Designing a minibinder against serine acetyltransferase

How does a small protein hold on to a surface where charged side chains, exposed backbone and greasy patches lie side by side? Each polar group it buries gives up water and needs a new partner, and each nonpolar group has to fit the space available. That was the problem at this site, a stretch of strands and loops on serine acetyltransferase from Enterobacterales.

The target sequence was: MNRKLNSKFGIDIELGAVIGYGLDIPHHMGIVITKKARIGCNLSLKQNTTVGNKQGLKEDDFIIIGNNVDIGANTCIIGSITIGDNVIIGAMSFVNKSIPANSIYITKKTSEVIPVINHKKWD

The starting binder, of 92 residues, was: GLLSLEEIKQKLAEMVKELDKLSEKEAKKRAKEIKKEAKKLLKENGYSKITVGARFDKVEYRFYFLFEFSKDGEKESIVLKALVLSALAKNQ

In silico complex, binder last:
Amino acid sequence: MNRKLNSKFGIDIELGAVIGYGLDIPHHMGIVITKKARIGCNLSLKQNTTVGNKQGLKEDDFIIIGNNVDIGANTCIIGSITIGDNVIIGAMSFVNKSIPANSIYITKKTSEVIPVINHKKWD
Amino acid sequence: GLLSLEEIKQKLAEMVKELDKLSEKEAKKRAKEIKKEAKKLLKENGYSKITVGARFDKVEYRFYFLFEFSKDGEKESIVLKALVLSALAKNQ
């Protein structure tokens, strides 16, 4: 892995990561990829996204990402897991389990709108 | 004599392919042996900086192997996989 993408564009790809052709980073801020990553071709990786492992440098702790995977912004992919070919991962996801090929990973989110009644910090 | 890189890749692929017909338990046992055998093969053929990772993935029922090794400044990184027999296949 070379370092030409790292400090100049807000991309931190650790030396040792192996990535196939066609890596697409449309918004190159806040990208982190572990040296334990083994990634196929045509990965699309949006901003503020981490591909990491939880543990040290154990031989068995590697992340495999297949071909033609699309990863939405603000996503964290962690663990000794496999992401299959042609997977789409929605934005703001936490992924710590393998995803079979040809799948869409969606994280359900709930939001509330409440009035600001006073500016005290909530407990 | 020493094996060529292509002969090494073929031997590693043959080792991993052995898992295609094994149960999950058998494949885990064999994978540990393959890690040792692959490291020995690579060392005997002059490679250094050797890493052999092996991980079973229950979602796809596959074993994934990562072989990394270097010689004369040339680094190799190879991912190989085997489809392991599922519990459903065993019942047939």
């Amino acid at each position: 892995m070379n370092r030409k993408l790292n400090s100049k564009f807000g991309i931190d790809i650790e030396l040792g990561a192996v990535i196939g052709y066609g890596l697409d980073i449309p918004h190159h801020m806040g990208i982190v990829i572990t040296k334990k990553a083994r990634i196929g071709c045509n990965l699309s990786l949006k901003q503020n996204t981490t591909v990491g492992n939880k543990q040290g440098l154990k031989e068995d702790d590697f992340i495999i990402i297949g071909n033609n995977v699309d990863i939405g912004a603000n996503t964290c992919i962690i663990g000794s897991i496999t992401i299959g070919d042609n997977v789409i991962i929605g934005a703001m996801s936490f992924v710590n389990k393998s995803i079979p090929a040809n799948s869409i990973y969606i994280t359900k989110k709930t939001s509330e709108v409440i009035p600001v009644i006073n500016h005290k910090k909530w407990d | 004599g020493l094996l060529s890189l292509e002969e090494i890749k073929q031997k590693l692929a043959e080792m991993v392919k052995e898992l295609d017909k094994l149960s999950e338990k058998e494949a885990k046992k064999r994978a540990k042996e393959i890690k040792k055998e692959a490291k020995k093969l690579l060392k005997e053929n002059g490679y250094s900086k050797i890493t052999v990772g092996a991980r079973f993935d229950k979602v796809e029922y596959r074993f994934y192997f990562l072989f990394e090794f270097s010689k004369d400044g040339e680094k190799e990184s190879i991912v190989l996989k085997a489809l392991v027999l599922s519990a459903l296949a065993k019942n047939q």

All the structures and effects I describe came from computation, and remain plausible predictions untested by experiment.

The binder faced the target with three strands, a loop and its second helix. A script chose replacements in the binder, and each candidate was compared with the parent, the best design up to that point.

With Glu68→Asp, the binder was predicted to hold the target more avidly. Both acids, on the binder's second strand, formed a salt bridge with the target's Arg38. Aspartate is one methylene shorter, so it may have made the same pairing with less flexibility to give up. This candidate became the parent.

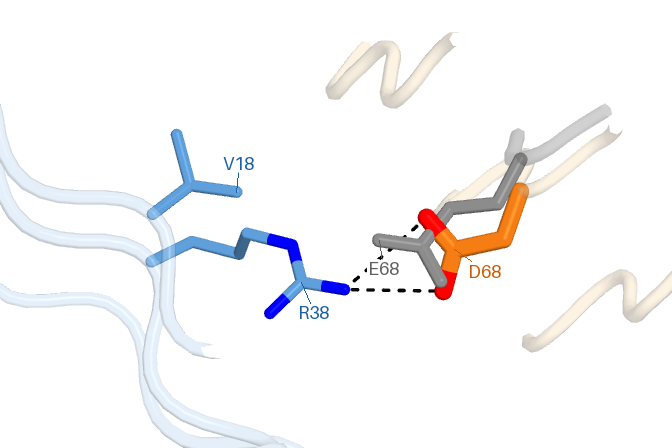
Glu68→Asp beside target Val18 and Arg38, with the old side chain in gray, the new one in orange and target residues in blue. These views use one predicted model apiece and draw its polar contacts as dashes; a bond that most other predictions lack is treated as absent in the text.

Next came Val79→Tyr, and predicted binding deteriorated sharply. Valine, on the third strand, had rested against the target's Arg38, whereas the variant had no reliable docked position. A large phenol ring probably could not fit where a small branched side chain had. Valine stayed.

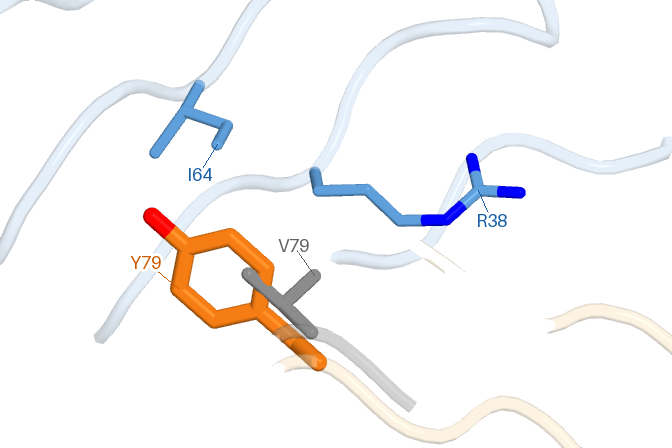
Val79→Tyr, overlaid on the parent's pose, near target Arg38 and Ile64.

According to the prediction, Asp57→Asn/Glu60→Ile/Tyr64→His bound far worse than the parent. Asp57 had hydrogen-bonded to the target's Thr82 and Ser98, Glu60 had touched target Pro100 and bonded to the backbone of Ala101, and Tyr64 had lain against target Phe62, Ile64 and Thr82. The variant's placement was uncertain, and I could not assign the loss to any one replacement. All were dropped.

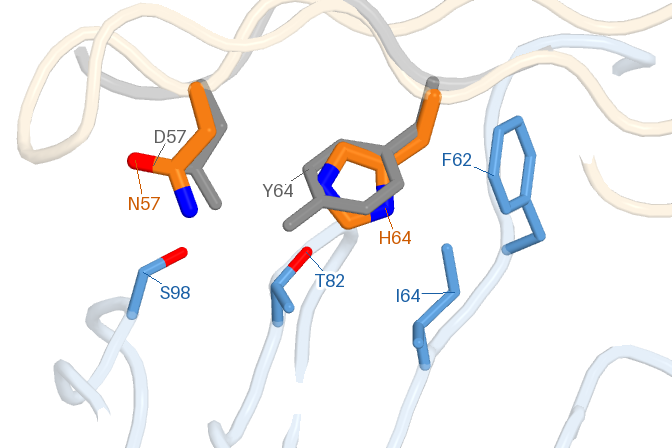
Tyr64→His and Asp57→Asn, overlaid on the parent's pose, with target Phe62, Ile64, Thr82 and Ser98.

For Asp57→Ser, the computed strength of binding shrank, and no convincing complex emerged. Serine can form hydrogen bonds, but it is shorter and uncharged, and perhaps could not reach the target's Thr82 and Ser98 from the first strand as the carboxylate had. The parent kept aspartate.

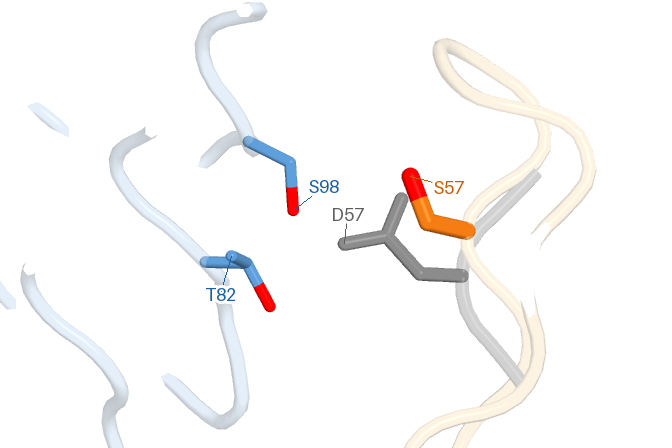
Asp57→Ser with target Thr82 and Ser98.

With Phe65→Asn, the binder was expected to bind much less avidly. This second-strand residue had only grazed the target's Phe62, so its contacts hardly explained why the docking became unreliable. Neighboring side chains on a strand point opposite ways, and Phe65 may have been supporting the binder's own core. It was retained.

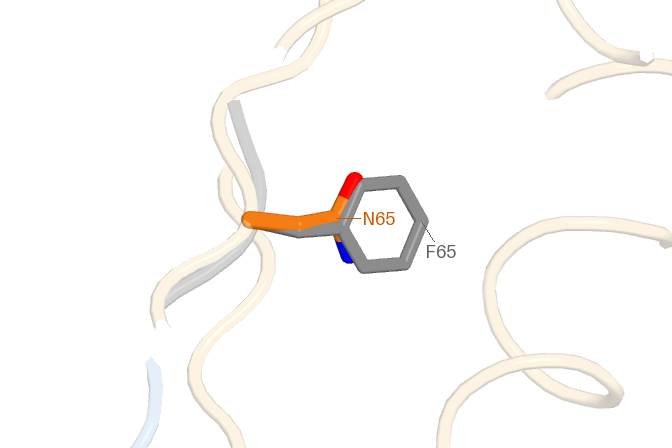
Phe65→Asn, overlaid on the parent's pose, with no target residue near enough to draw.

On making Lys35→Arg/Thr51→Ser/Glu60→Phe, modelled binding improved. Arg35, on the second helix, preserved lysine's salt bridges to target Glu59 and Asp60, while Ser51, on the first strand, merely brushed the Glu59 that threonine had packed against. In the binder's loop, Phe60 gave up the hydrogen bond to target Ala101 but spread across target Thr82, Gly84, Ile99 and Pro100. Burying that ring was a plausible source of the gain, though this candidate alone could not show it. All three replacements were carried forward.

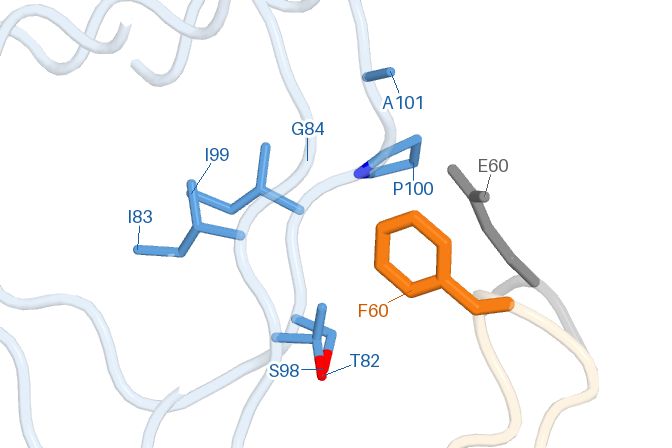
Glu60→Phe among target residues including Thr82, Gly84, Ile99, Pro100 and Ala101.

The prediction had Leu66→Phe binding far worse than the parent. Leucine, on the second strand, had nestled against the target's Arg38 and Phe62, and with phenylalanine the complex could not be placed with confidence. Both side chains are hydrophobic, so I suspected that the larger, rigid ring was a poor match in shape. Leucine remained.

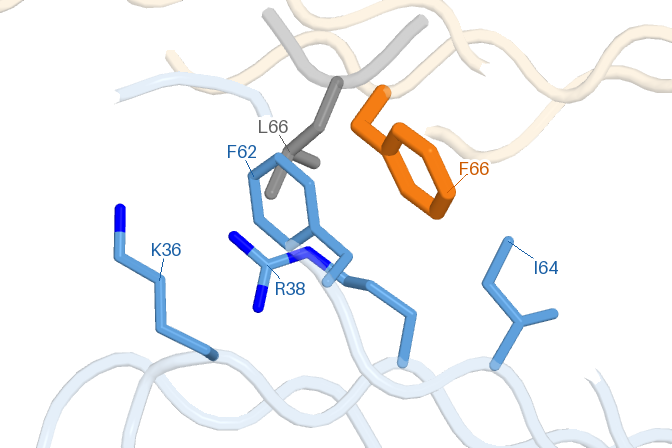
Leu66→Phe with target Lys36, Arg38, Phe62 and Ile64.

For Arg55→Phe, predicted binding strength fell steeply. From the first strand, arginine had packed against target Phe62, Ser80 and Ile81 while hydrogen-bonding to Thr82 and to the backbone of Phe62 and Ile81. The ring kept the packing but made none of those bonds, and the binder's Phe60 also lost touch with target Gly84. The likely lesson was that covering polar groups cannot substitute for pairing them. Arginine stayed.

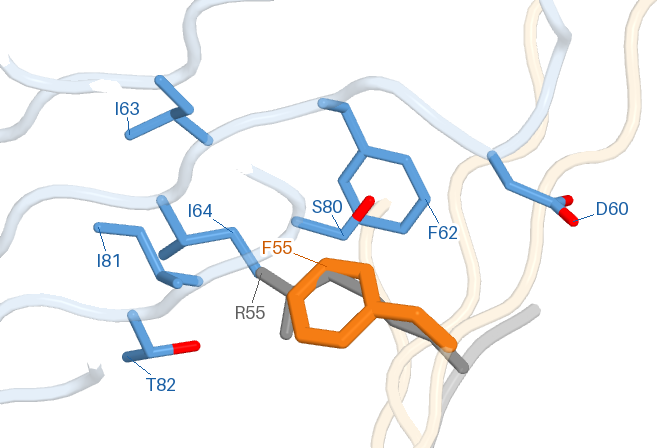
Arg55→Phe with target residues including Phe62, Ser80, Ile81 and Thr82.

With Val59→Pro, the modelled binder held on much less avidly. Valine had sat against the target's Ser98 and Pro100, but proline made no lasting contact. Because proline restricts the backbone, it may have reshaped the loop that also carried Phe60. The replacement was discarded.

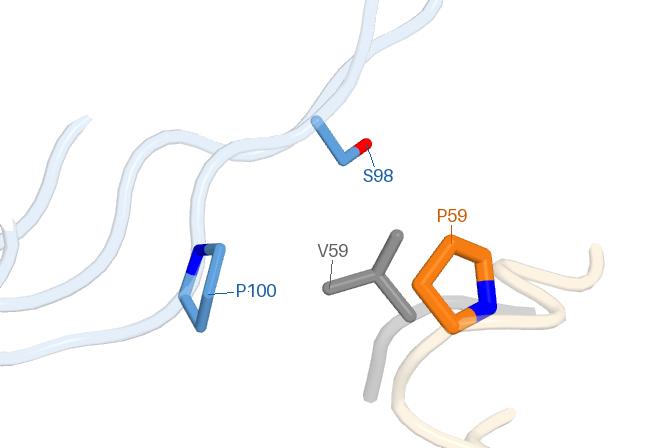
Val59→Pro beside target Ser98 and Pro100.

After Ala54→Ile/Tyr64→Phe/Leu66→Trp, computed binding deteriorated greatly, with no dependable pose. Ala54, on the first strand, had made a backbone hydrogen bond to target Asp60, and Tyr64 and Leu66 had flanked target Phe62. Tryptophan may have repeated the difficulty of a ring at position 66, but the bulkier Ile54 or the missing tyrosine hydroxyl could also have mattered. None was kept.

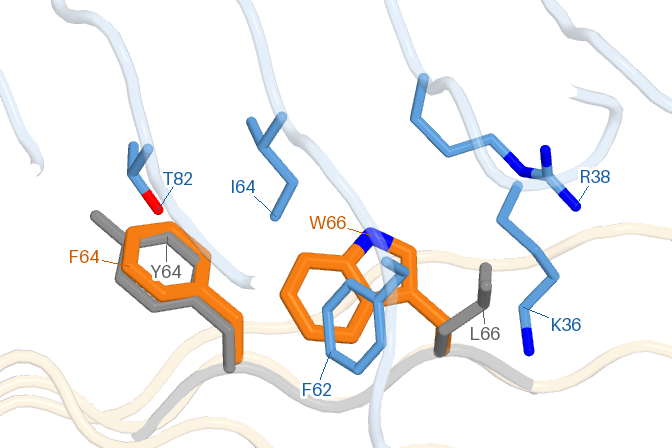
Leu66→Trp and Tyr64→Phe, overlaid on the parent's pose, near target Arg38, Phe62, Ile64 and Thr82.

According to the prediction, Arg55→Lys/Tyr64→Ile/Ser77→Asp bound far worse than the parent, and its placement was doubtful. Lysine kept the charge at 55 but lacked the flat, many-donor guanidinium, and isoleucine removed the ring that had covered target Phe62, Ile64 and Thr82. Aspartate might have paired with target Arg38, to which the third strand's Ser77 had hydrogen-bonded, but its effect could not be separated from the others. The parent stood.

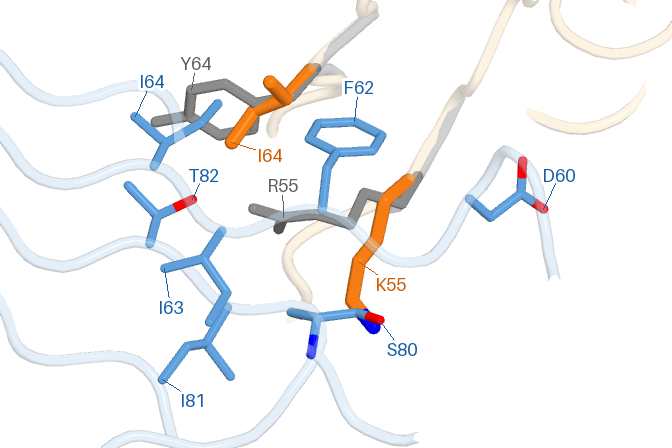
Arg55→Lys and Tyr64→Ile, overlaid on the parent's pose, with target residues including Phe62, Ile64, Ser80, Ile81 and Thr82.

For Asp20→Glu/Lys39→Arg/Lys81→Glu, the expected strength of binding grew. Arg39, on the second helix, maintained lysine's salt bridge to target Glu59. Binder positions 20, on the first helix, and 81, on the third strand, had no persistent target contact before or after. Better pairing by the guanidinium or a shift in overall charge might have helped, but the contacts did not say. This became the parent.

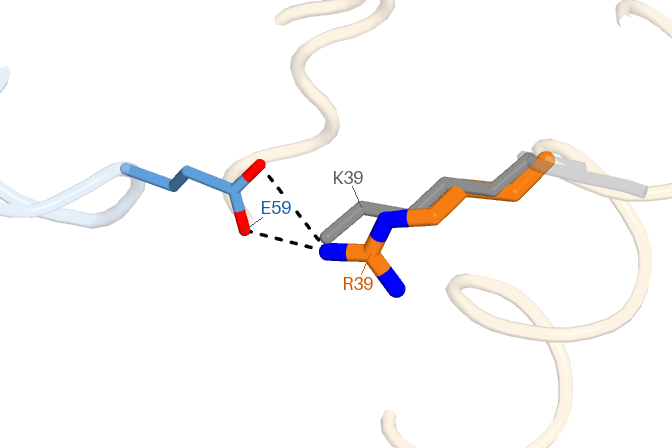
Lys39→Arg beside target Glu59.

With Phe60→Glu, the binder was predicted to bind less avidly. Phenylalanine had by now covered target Thr82, Gly84, Ser98, Ile99 and Pro100, while the restored glutamate touched only Pro100. This reversal isolated position 60 and suggested that the ring's broad packing had contributed to the earlier gain. Phenylalanine stayed.

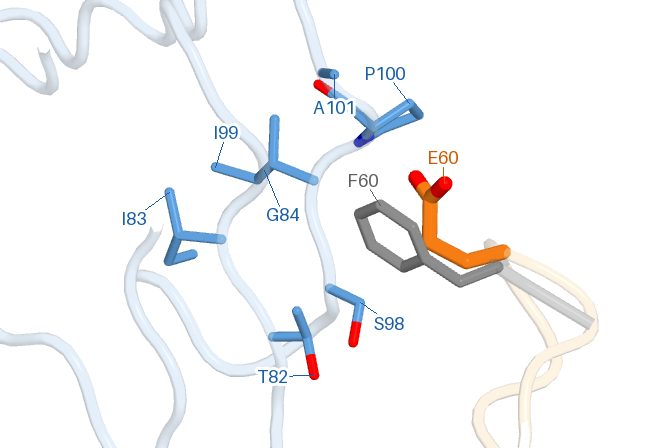
Phe60→Glu with target residues including Thr82, Gly84, Ser98, Ile99 and Pro100.

Then came Tyr64→Asn/Leu66→Met/Asp68→Gln, and modelled binding deteriorated severely. These replacements ran along the second strand, removing the ring beside target Phe62, exchanging a branched side chain for a flexible one, and neutralizing the partner of target Arg38. Any of them might have left the complex without a settled pose, and all were dropped.

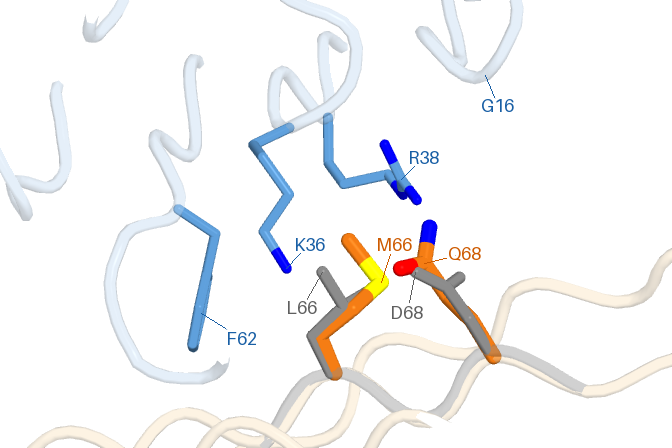
Leu66→Met and Asp68→Gln, overlaid on the parent's pose, near target Gly16, Lys36, Arg38 and Phe62.

The prediction put Arg55→Leu far below the parent in binding, with no trustworthy docking. Like phenylalanine, leucine had no side-chain donors for the target's Thr82 or the backbone of its Phe62, Ser80 and Ile81. That strengthened my inference that this position needed arginine's hydrogen bonds, and arginine was retained.

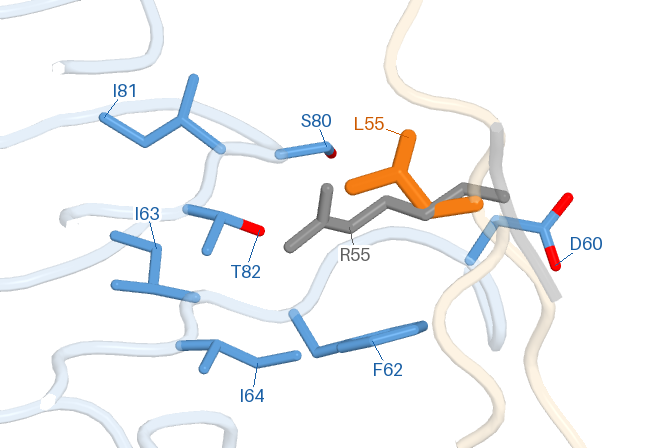
Arg55→Leu, overlaid on the parent's pose, with target residues including Phe62, Ser80, Ile81 and Thr82.

For Leu83→Ala, computed binding strength rose. Neither side chain at this third-strand position made a sustained contact with the target, so the interface offered no explanation, although an effect on the binder's own packing was possible. Alanine went forward into the new parent.

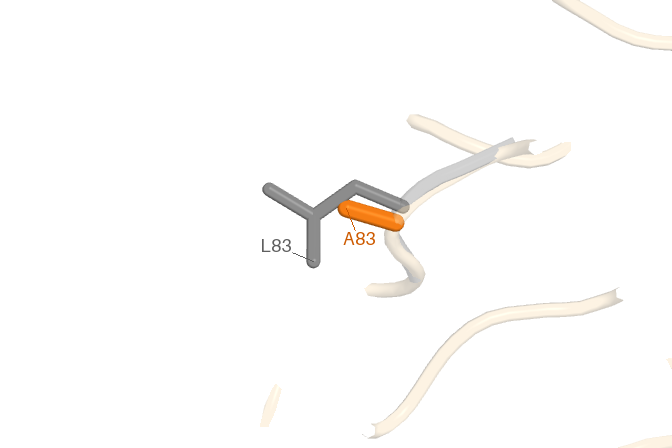
Leu83→Ala, with no target residue near enough to draw.

With Phe60→Met/Tyr64→Trp/Ser77→Trp, the binder was expected to bind far less avidly. Met60 reached only target Thr82 and Pro100, and Trp64 touched the same residues as tyrosine. Trp77 packed against target Val18 and Arg38 but lost serine's hydrogen bond to that arginine. The added bulk apparently did not repay what was lost, though the blame could not be divided. The parent was unchanged.

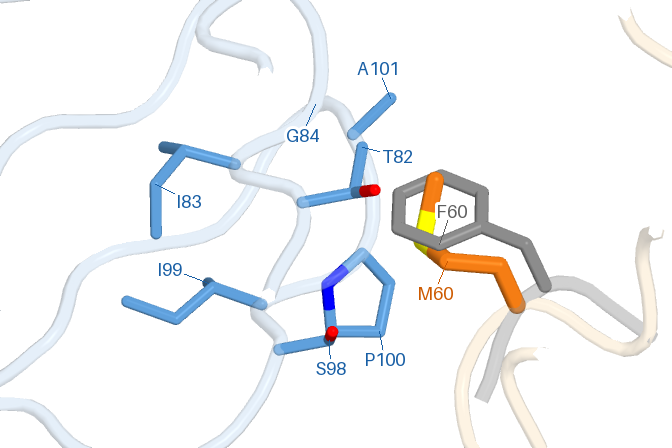
Phe60→Met with target residues including Thr82, Gly84, Ser98, Ile99 and Pro100.

The best design overall therefore carried Asp20→Glu/Lys35→Arg/Lys39→Arg/Thr51→Ser/Glu60→Phe/Glu68→Asp/Lys81→Glu/Leu83→Ala. It was predicted to bind far better than the starting binder, through a confidently modelled interface.

Its sequence was: GLLSLEEIKQKLAEMVKELEKLSEKEAKKRAKEIRKEARKLLKENGYSKISVGARFDKVFYRFYFLFDFSKDGEKESIVLEAAVLSALAKNQ

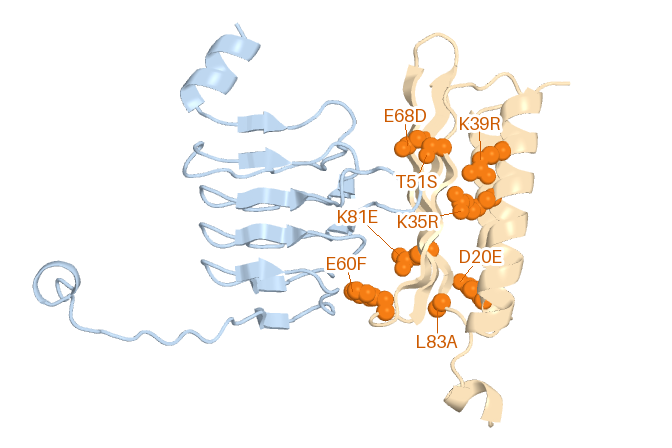
The final complex, with the target in pale blue, the binder in pale orange and side chains that differ from the start as orange spheres.

So what did this target want? At the center, the predictions favored arginine at binder position 55, to satisfy target Thr82 and the nearby backbone, and aspartate at 57, bonded to target Ser98. In the loop they favored valine at 59 and a phenylalanine ring at 60, over the patch around target Pro100. Tyr64 covered target Phe62, Ile64 and Thr82, and every candidate that replaced it fared much worse, though it was never changed alone.

Around target Arg38, the predictions favored compact binder residues: Asp68 for the salt bridge, Ser77 for a hydrogen bond, and Leu66 and Val79 for packing. The target's acidic Glu59 and Asp60 were met by positive charges at binder positions 35 and 39, both arginine in the best design, and by backbone hydrogen bonds from Val52 and Ala54. Away from the interface, the binder did better with Phe65 kept and alanine at 83.

What the predictions disfavored was a hydrophobic side chain at binder position 55, serine at 57, proline at 59, glutamate at 60, asparagine at 65, and aromatic bulk at 66 or 79.